The target is a polymerase beta nucleotidyltransferase domain-containing protein from Bacteria; the sequence shown may be only one domain of it.

Target sequence: MNNQVRDRRREKFLNILQVNGVGLAYFLGSQKELGPARLRGETVEGKPDSDLDLGVVLLEHPLDYWEGQKLRQRLEEALAPLFAPLRLHLLLLEEENAHVQYAAIRGLQAYAVNEDFARRYRRRVLTLYGDWHSWWP

Starting binder, a nanobody: QVQLQESGGGLVQPGGSLRLSCAASGFTIRNAVMRWYRQAPGEEREFVAFIVPRNDYTNYADSVKGRFTISRDNGKNTLYLQMNSLKPEDTAVYFCVAFFENLGESWGQGTQVTVSS

Predicted starting complex, target first:
Amino acid sequence: MNNQVRDRRREKFLNILQVNGVGLAYFLGSQKELGPARLRGETVEGKPDSDLDLGVVLLEHPLDYWEGQKLRQRLEEALAPLFAPLRLHLLLLEEENAHVQYAAIRGLQAYAVNEDFARRYRRRVLTLYGDWHSWWP
Amino acid sequence: QVQLQESGGGLVQPGGSLRLSCAASGFTIRNAVMRWYRQAPGEEREFVAFIVPRNDYTNYADSVKGRFTISRDNGKNTLYLQMNSLKPEDTAVYFCVAFFENLGESWGQGTQVTVSS
């Protein structure tokens, strides 16, 4: 009983992602190390005006932009209590530019539905980033 | 009422096979994350496998990869765990678990699997 209570924060995180069709998740940005710490149940102090960024890749990305935005909001609201007092900012990575997606795969992988999915996404981002980087000084 | 009922456990020799079933009622298993957990005496519950809703992606604990296969039959509203090449360390009570969009969860009562000569 007590051990399951201590472990439920991370389990709840994984359940929310899986139920909502998330295939891959990364913590990124300046506070990325605080994400795993909160999932372990550690007390953390973040900067008051900074977000904890969590980037996700969906198993099937919605074709309709508004359905994507509804899902992003629903995910953010469902996940946010797990990371309080940090302010969670959820990103649908496939809607972000190559720089953001590259930062995510270089961040902290929090979840993968399986390693093949994660490898395919990483390969896709590295190709995308190579093209983007040649234009961006 | 949400209910999960496991069956198919039993005594089997090392190297043998069993198929566990989990009959679900009160919800549609296609719309839930379905998982198998196991627990040996004196140990914590251990993740075995999951299958996600919609896309049927699966994942397994390293200790069972290549030997166990999770699947579901949406027509029968039943989850399965096919266990091949069974080893003594697979001896445990196996639990079927459902996780729902509203973040609720439901556990079966468990079925005993014993692998022994």

Every structure and every effect on binding described here was computed, the effects coming from a structure prediction model's scoring of the interface, and none was measured. Residues are numbered sequentially along each chain as shown.

## Mutant 1: asparagine 55 to threonine

By the model's reckoning, the asparagine 55 to threonine variant was about as good a binder as the starting design, which stayed the current lead. Residue 55 sits in CDR2. Asn55 made only slight contact with the target's Leu59 and Glu60, and Thr55 did the same. Elsewhere, the binder's Val52 now also packed against the target's Val113. Both side chains are small and polar, which probably explains why little changed.

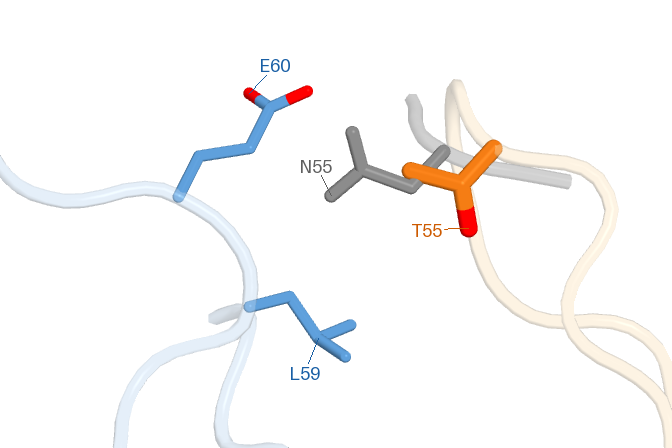
Close-up of asparagine 55 to threonine, old side chain gray and new one orange, with the target's Leu59 and Glu60 in blue. Only one of the repeated predictions is pictured each time, with dashes for its possible hydrogen bonds; the text counts only contacts that most of the models share.

## Mutant 2: valine 52 to lysine

Relative to the current lead, valine 52 to lysine was predicted to weaken the association with the target greatly, and the swap was dropped. Val52, in CDR2, had packed against the target's Gln18. The model could not place the mutant reliably, so no new contacts can be described. A likely reason is that lysine put a long, charged side chain where a compact, nonpolar one had fitted.

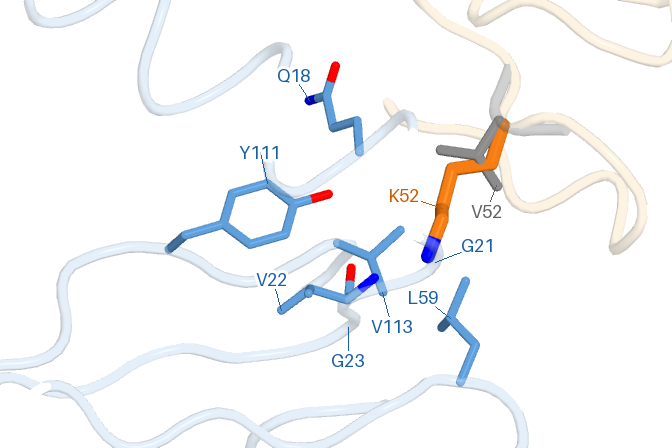
Close-up of valine 52 to lysine, laid onto the earlier design's pose, with target residues including Gln18, Leu59 and Val113.

## Mutant 3: residues 33, 53, 55 and 101

This mutant combined valine 33 to arginine (CDR1), proline 53 to methionine and asparagine 55 to histidine (both CDR2), and glutamate 101 to tyrosine (CDR3). Where these swaps were made together, the binder's predicted affinity slipped badly, and none was kept. Val33 had packed against the target's Gln18 and Val19, and Glu101 against Val19; Pro53 and Asn55 had touched the target only lightly. The mutant's own pose was too uncertain to read. Losing the nonpolar Val33 may have contributed, but the swaps were not separated.

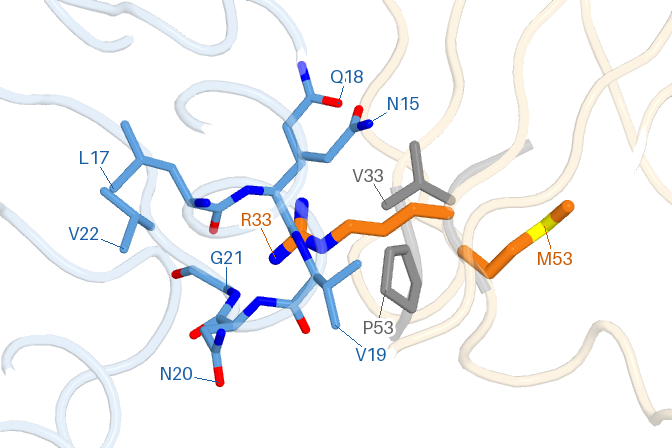
Close-up of valine 33 to arginine and proline 53 to methionine, laid onto the earlier design's pose, with target residues including Asn15, Gln18 and Val19.

## Mutant 4: arginine 54 to phenylalanine

For complex formation with the target, the predicted consequence of arginine 54 to phenylalanine was a loss, plain but not among the most severe. The current lead kept its arginine. Arg54, in CDR2, had only grazed the target's Val19, and Phe54 could not be positioned with confidence. So slight a contact does not explain the result.

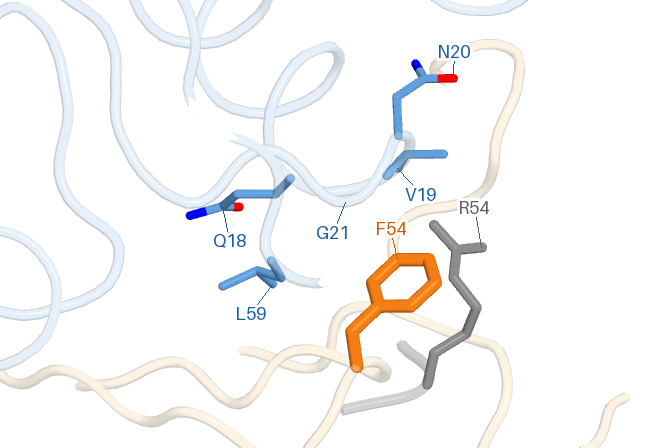
Close-up of arginine 54 to phenylalanine, with target residues including Gln18, Val19 and Leu59.

## Mutant 5: residues 33, 35, 99 and 103

Four swaps were made here: valine 33 to tyrosine and arginine 35 to aspartate in CDR1, and phenylalanine 99 to histidine and leucine 103 to methionine in CDR3. By the model's reckoning, the variant was a far weaker binder than the current lead, which was left unchanged. Arg35 had hydrogen-bonded to the target's Asn15 and Gln18, Phe99 had packed against Asn15, and Leu103 against Ile16. Val33 had its contacts with Gln18 and Val19. None of the replacements had a trustworthy placement. Reversing the charge at residue 35 is one plausible cause among several.

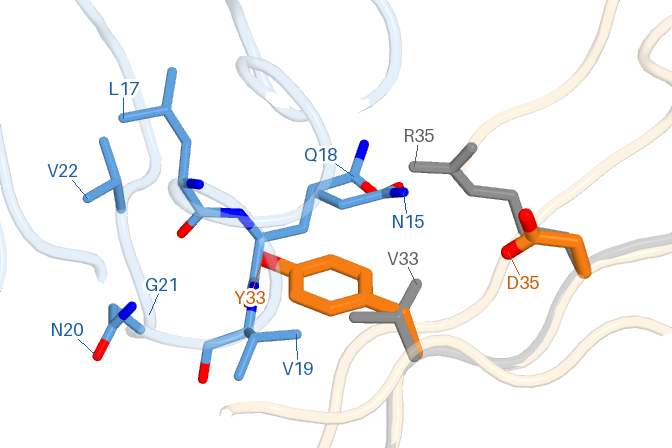
Close-up of valine 33 to tyrosine and arginine 35 to aspartate, laid onto the earlier design's pose, with target residues including Asn15, Gln18 and Val19.

## Mutant 6: phenylalanine 50 to lysine

Relative to the current lead, phenylalanine 50 to lysine was expected to weaken the association with the target severely, so Phe50 was retained. This CDR2 residue had packed against the target's Gln18 and Val113. The lysine mutant gave no dependable pose. The probable problem is the exchange of a nonpolar aromatic ring for a charged chain at a packed contact.

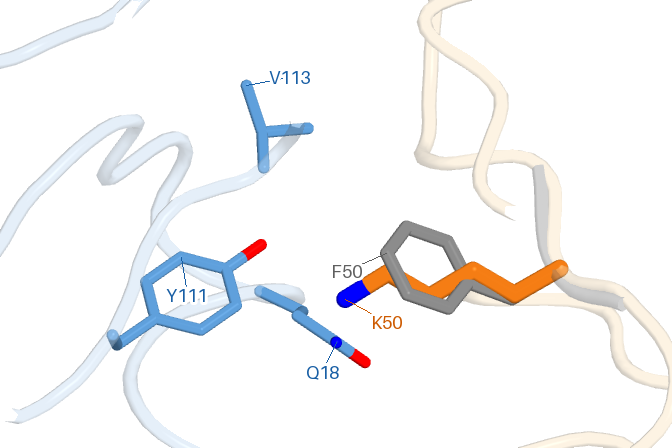
Close-up of phenylalanine 50 to lysine, laid onto the earlier design's pose, with the target's Gln18, Tyr111 and Val113.

## Mutant 7: residues 33, 50, 57 and 58

The swaps were valine 33 to lysine in CDR1, with phenylalanine 50 to tryptophan, tyrosine 57 to serine and threonine 58 to leucine in CDR2. Where they were made, the binder's modelled affinity slipped a long way, and the current lead stood. Tyr57 had packed against the target's Leu59, Val113 and Phe117, while Thr58 had made light contact with Val113 and Asn114. Val33 and Phe50 had both packed against Gln18. The mutant's contacts could not be resolved. Serine is too small to replace tyrosine's ring, which may have mattered, but the blame cannot be divided.

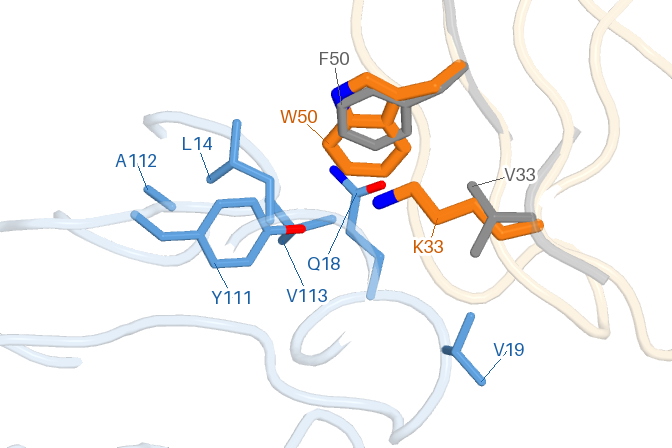
Close-up of phenylalanine 50 to tryptophan and valine 33 to lysine, laid onto the earlier design's pose, with target residues including Gln18, Val19 and Val113.

## Mutant 8: residues 52, 99, 103 and 105

This mutant carried valine 52 to isoleucine in CDR2, and phenylalanine 99 to tryptophan, leucine 103 to glycine and glutamate 105 to serine in CDR3. For complex formation with the target, the predicted consequence was a large loss, and no swap was adopted. Val52, Phe99 and Leu103 had packed against the target's Gln18, Asn15 and Ile16 respectively. Glu105 had formed a salt bridge with the target's Arg8, though it also lay near Glu11, which has the same charge. The new side chains had no firm predicted positions. Glycine's lack of a side chain at 103 is a possible factor, not an isolated one.

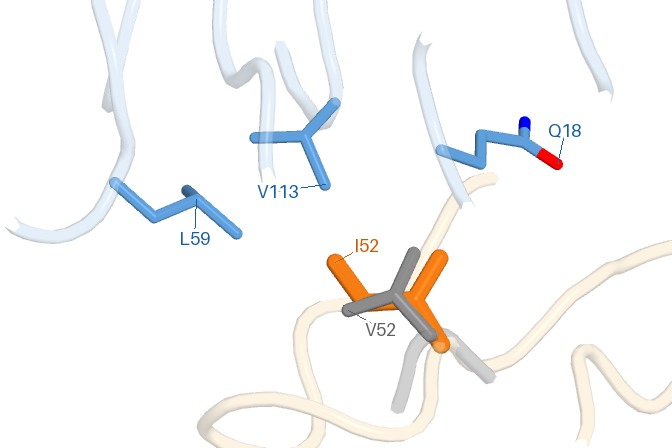
Close-up of valine 52 to isoleucine, with the target's Gln18, Leu59 and Val113.

## Mutant 9: valine 33 to glutamine

By the model's reckoning, the valine 33 to glutamine variant was a far weaker binder than the current lead, so valine stayed. Val33 had packed against the target's Gln18 and Val19, and the model offered no secure alternative for Gln33. Tested alone, this swap suggests that the CDR1 position suits a small, nonpolar side chain better than a longer, polar one.

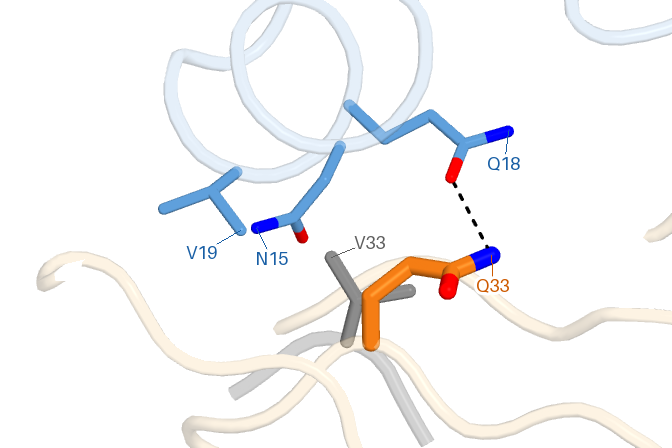
Close-up of valine 33 to glutamine, with the target's Asn15, Gln18 and Val19.

## Mutant 10: phenylalanine 50 to arginine

Relative to the current lead, phenylalanine 50 to arginine was predicted to weaken the association with the target greatly, and it was not carried forward. The contacts at stake were again those of Phe50 with the target's Gln18 and Val113, and the mutant's pose was again unreliable. As with lysine, positive charge probably replaced nonpolar packing poorly.

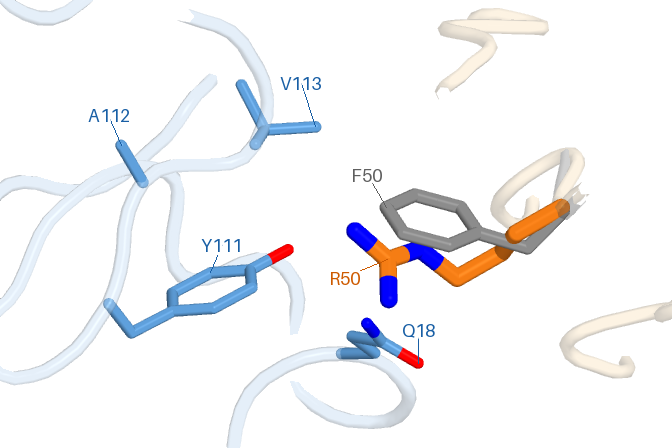
Close-up of phenylalanine 50 to arginine, laid onto the earlier design's pose, with target residues including Gln18, Tyr111 and Val113.

## Mutant 11: residues 54, 57, 58 and 103

Arginine 54 to lysine, tyrosine 57 to serine and threonine 58 to aspartate, all in CDR2, were joined by leucine 103 to glycine in CDR3. Where these swaps were made, the binder's computed affinity slipped severely, and the current lead was unchanged. Tyr57 had packed against the target's Leu59, Val113 and Phe117, and Leu103 against Ile16. Arg54 and Thr58 had made only marginal contacts. The mutant could not be modelled confidently. The loss of two sizeable side chains, at 57 and 103, is a reasonable suspect, though neither was tested alone here.

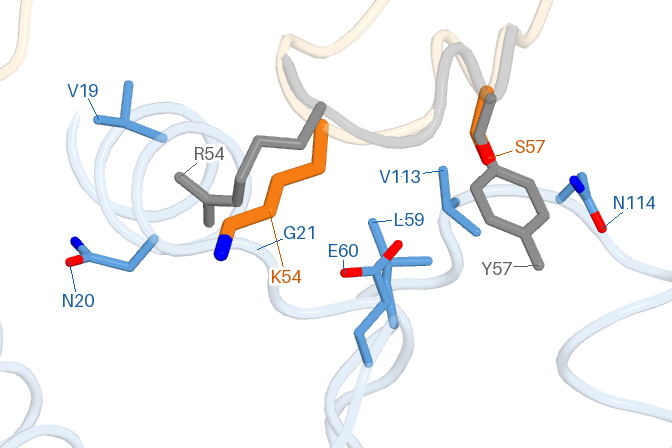
Close-up of tyrosine 57 to serine and arginine 54 to lysine, with target residues including Val19, Leu59, Glu60 and Val113.

## Mutant 12: leucine 103 to tyrosine

For complex formation with the target, the predicted consequence of leucine 103 to tyrosine was a clear gain, and the mutant became the current lead. In CDR3, Leu103 had packed against the target's Ile16. Tyr103 kept that contact, packed against Val19 and Ala78 as well, and hydrogen-bonded to Asn20. Tyrosine's larger ring and polar hydroxyl group likely let it combine both kinds of contact.

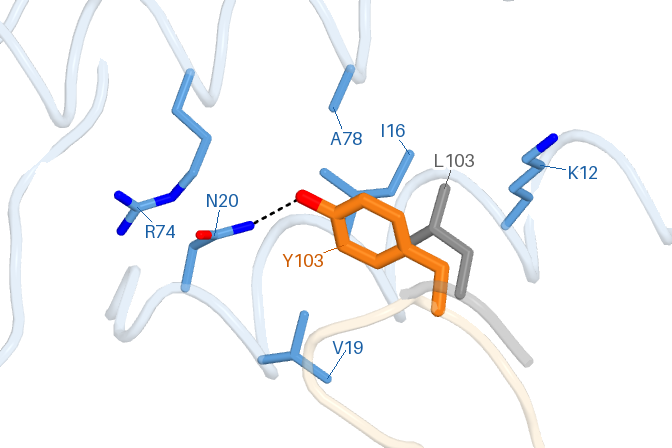
Close-up of leucine 103 to tyrosine, with target residues including Ile16, Val19, Asn20 and Ala78.

## Mutant 13: phenylalanine 99 to isoleucine

By the model's reckoning, the phenylalanine 99 to isoleucine variant was a stronger binder than the current lead. It took over that role, keeping Tyr103. Ile99, in CDR3, still packed against the target's Asn15, as Phe99 had. Elsewhere, the binder's Glu105 gained a hydrogen bond to Asn15, while its Tyr37 lost one to Glu11. Isoleucine's smaller bulk may have suited the site, but the contacts alone do not settle why the balance improved.

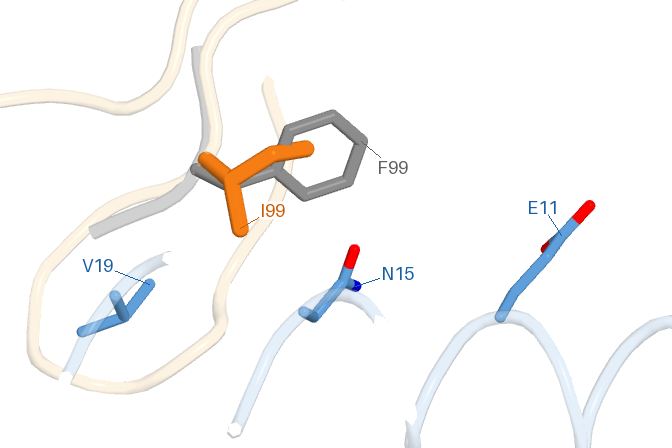
Close-up of phenylalanine 99 to isoleucine, with the target's Glu11, Asn15 and Val19.

## Mutant 14: arginine 35 to proline

Relative to the current lead, arginine 35 to proline was predicted to weaken the association with the target severely, and Arg35 was kept. This CDR1 residue had hydrogen-bonded to the target's Asn15 and Gln18. No credible pose emerged for the mutant. Proline's side chain cannot form hydrogen bonds, which probably accounts for at least part of the loss.

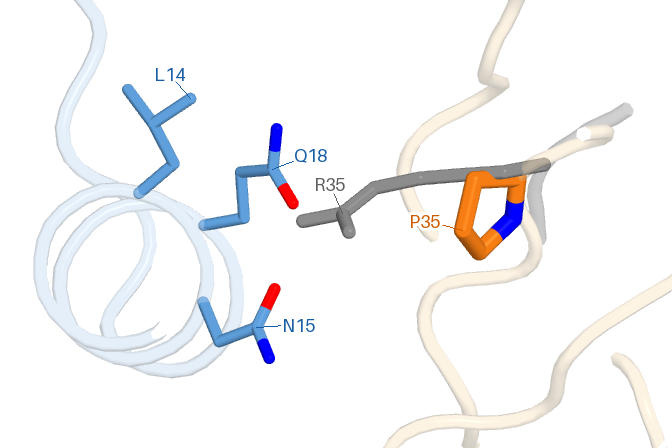
Close-up of arginine 35 to proline, with the target's Leu14, Asn15 and Gln18.

## Mutant 15: residues 54 and 104

Where arginine 54 to lysine (CDR2) and glycine 104 to glutamate (CDR3) were made together, the binder's predicted affinity climbed clearly. Both swaps entered the current lead. Lys54 lightly touched the target's Glu60 rather than Val19, and Glu104, like Gly104, had no lasting contact. The new contacts lay elsewhere: Arg35 packed against the target's Leu14, Val52 against Gln18, and the backbone of Tyr103 hydrogen-bonded to Asn15. The swapped residues' own contacts therefore do not explain the gain, and neither swap can claim it.

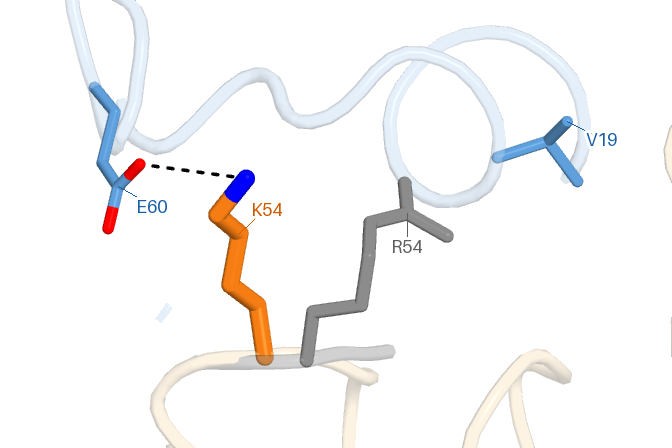
Close-up of arginine 54 to lysine, with the target's Val19 and Glu60.

## Mutant 16: residues 50, 57, 103 and 105

Phenylalanine 50 to threonine and tyrosine 57 to arginine in CDR2 were combined with tyrosine 103 to threonine and glutamate 105 to arginine in CDR3. For complex formation with the target, the predicted consequence was a large loss, and all four were rejected. Phe50 had packed against the target's Gln18 and Val113. Tyr57 had packed against Leu59, Val113 and Phe117 and hydrogen-bonded to Arg120. Tyr103 had its broad contacts around Ile16, and Glu105 its hydrogen bond to Asn15. The mutant's arrangement remained unclear. Removing three aromatic rings at once may well have cost packing, but the shares are unknown.

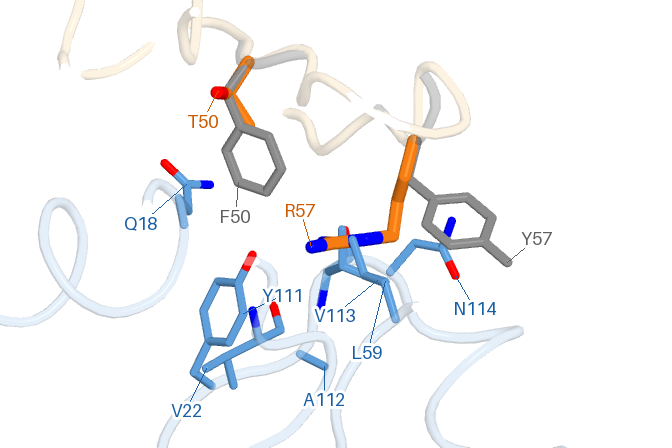
Close-up of tyrosine 57 to arginine and phenylalanine 50 to threonine, laid onto the earlier design's pose, with target residues including Gln18, Leu59 and Val113.

## Mutant 17: residues 55, 58, 100 and 105

The swaps were asparagine 55 to threonine and threonine 58 to asparagine in CDR2, and phenylalanine 100 to leucine and glutamate 105 to glutamine in CDR3. By the model's reckoning, the variant was a stronger binder than the current lead, and all four were carried forward. Thr55 packed against the target's Glu60. Asn58 and Leu100 kept the light contacts of their predecessors, with Val113 and Asn114 and with Val19. Gln105 hydrogen-bonded to Glu11, in place of Glu105's bond to Asn15. Tyr103 also reached Lys12, and Glu104 formed a salt bridge with it, while Arg35 lost Leu14 and Val52 lost Val113. Removing the like charge facing Glu11 may have helped, but no swap was isolated.

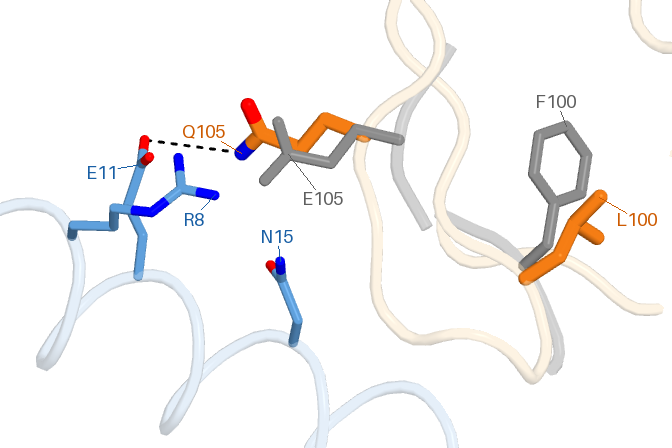
Close-up of glutamate 105 to glutamine and phenylalanine 100 to leucine, with the target's Arg8, Glu11 and Asn15.

## The best design

Mutant 17 was the best design overall, predicted to bind far more strongly than the starting one.

Final binder: QVQLQESGGGLVQPGGSLRLSCAASGFTIRNAVMRWYRQAPGEEREFVAFIVPKTDYNNYADSVKGRFTISRDNGKNTLYLQMNSLKPEDTAVYFCVAILENYEQSWGQGTQVTVSS

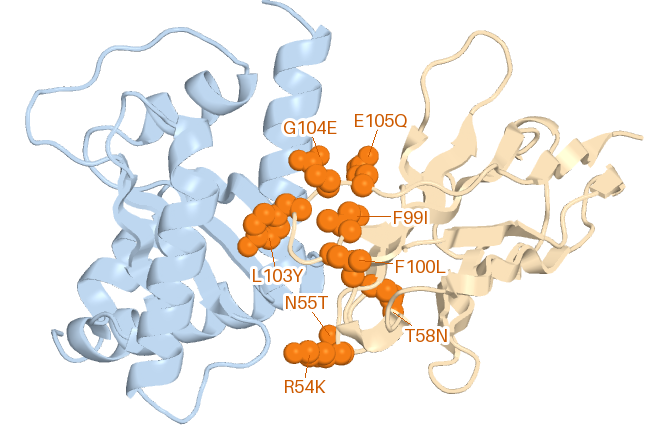
The whole final complex, target pale blue and binder pale orange, with the side chains that differ from the start as orange spheres.

## What this target wants from a binder

The predictions favor nonpolar packing around the target's Gln18, Val19 and Val113. Val33 and Val52 suit small, nonpolar side chains: glutamine at 33 and lysine at 52 each failed alone. Phe50 should stay aromatic and uncharged, since lysine and arginine each failed there; tryptophan was tried only among other swaps. Tyr57 also appears worth keeping for its contacts with Leu59, Val113 and Phe117, although it was never changed alone.

In CDR3, the clearest lesson is Tyr103, whose ring packs near Ile16, Val19 and Ala78 while it also hydrogen-bonds to Asn20. Isoleucine is favored over phenylalanine at 99, beside Asn15. At 35, arginine's hydrogen bonds to Asn15 and Gln18 are best preserved, and proline avoided.

Charge needs matching to the target's surface. Glu104 pairs with Lys12 in the final model, and an uncharged, polar Gln105 avoids repulsion from Glu11, though both arrived alongside other swaps. At the rim, 55 tolerates threonine, while 54 disfavors phenylalanine and accepts lysine in the best design. Above all, the predictions advise against putting charge at 50 or 52, where nonpolar side chains meet the target.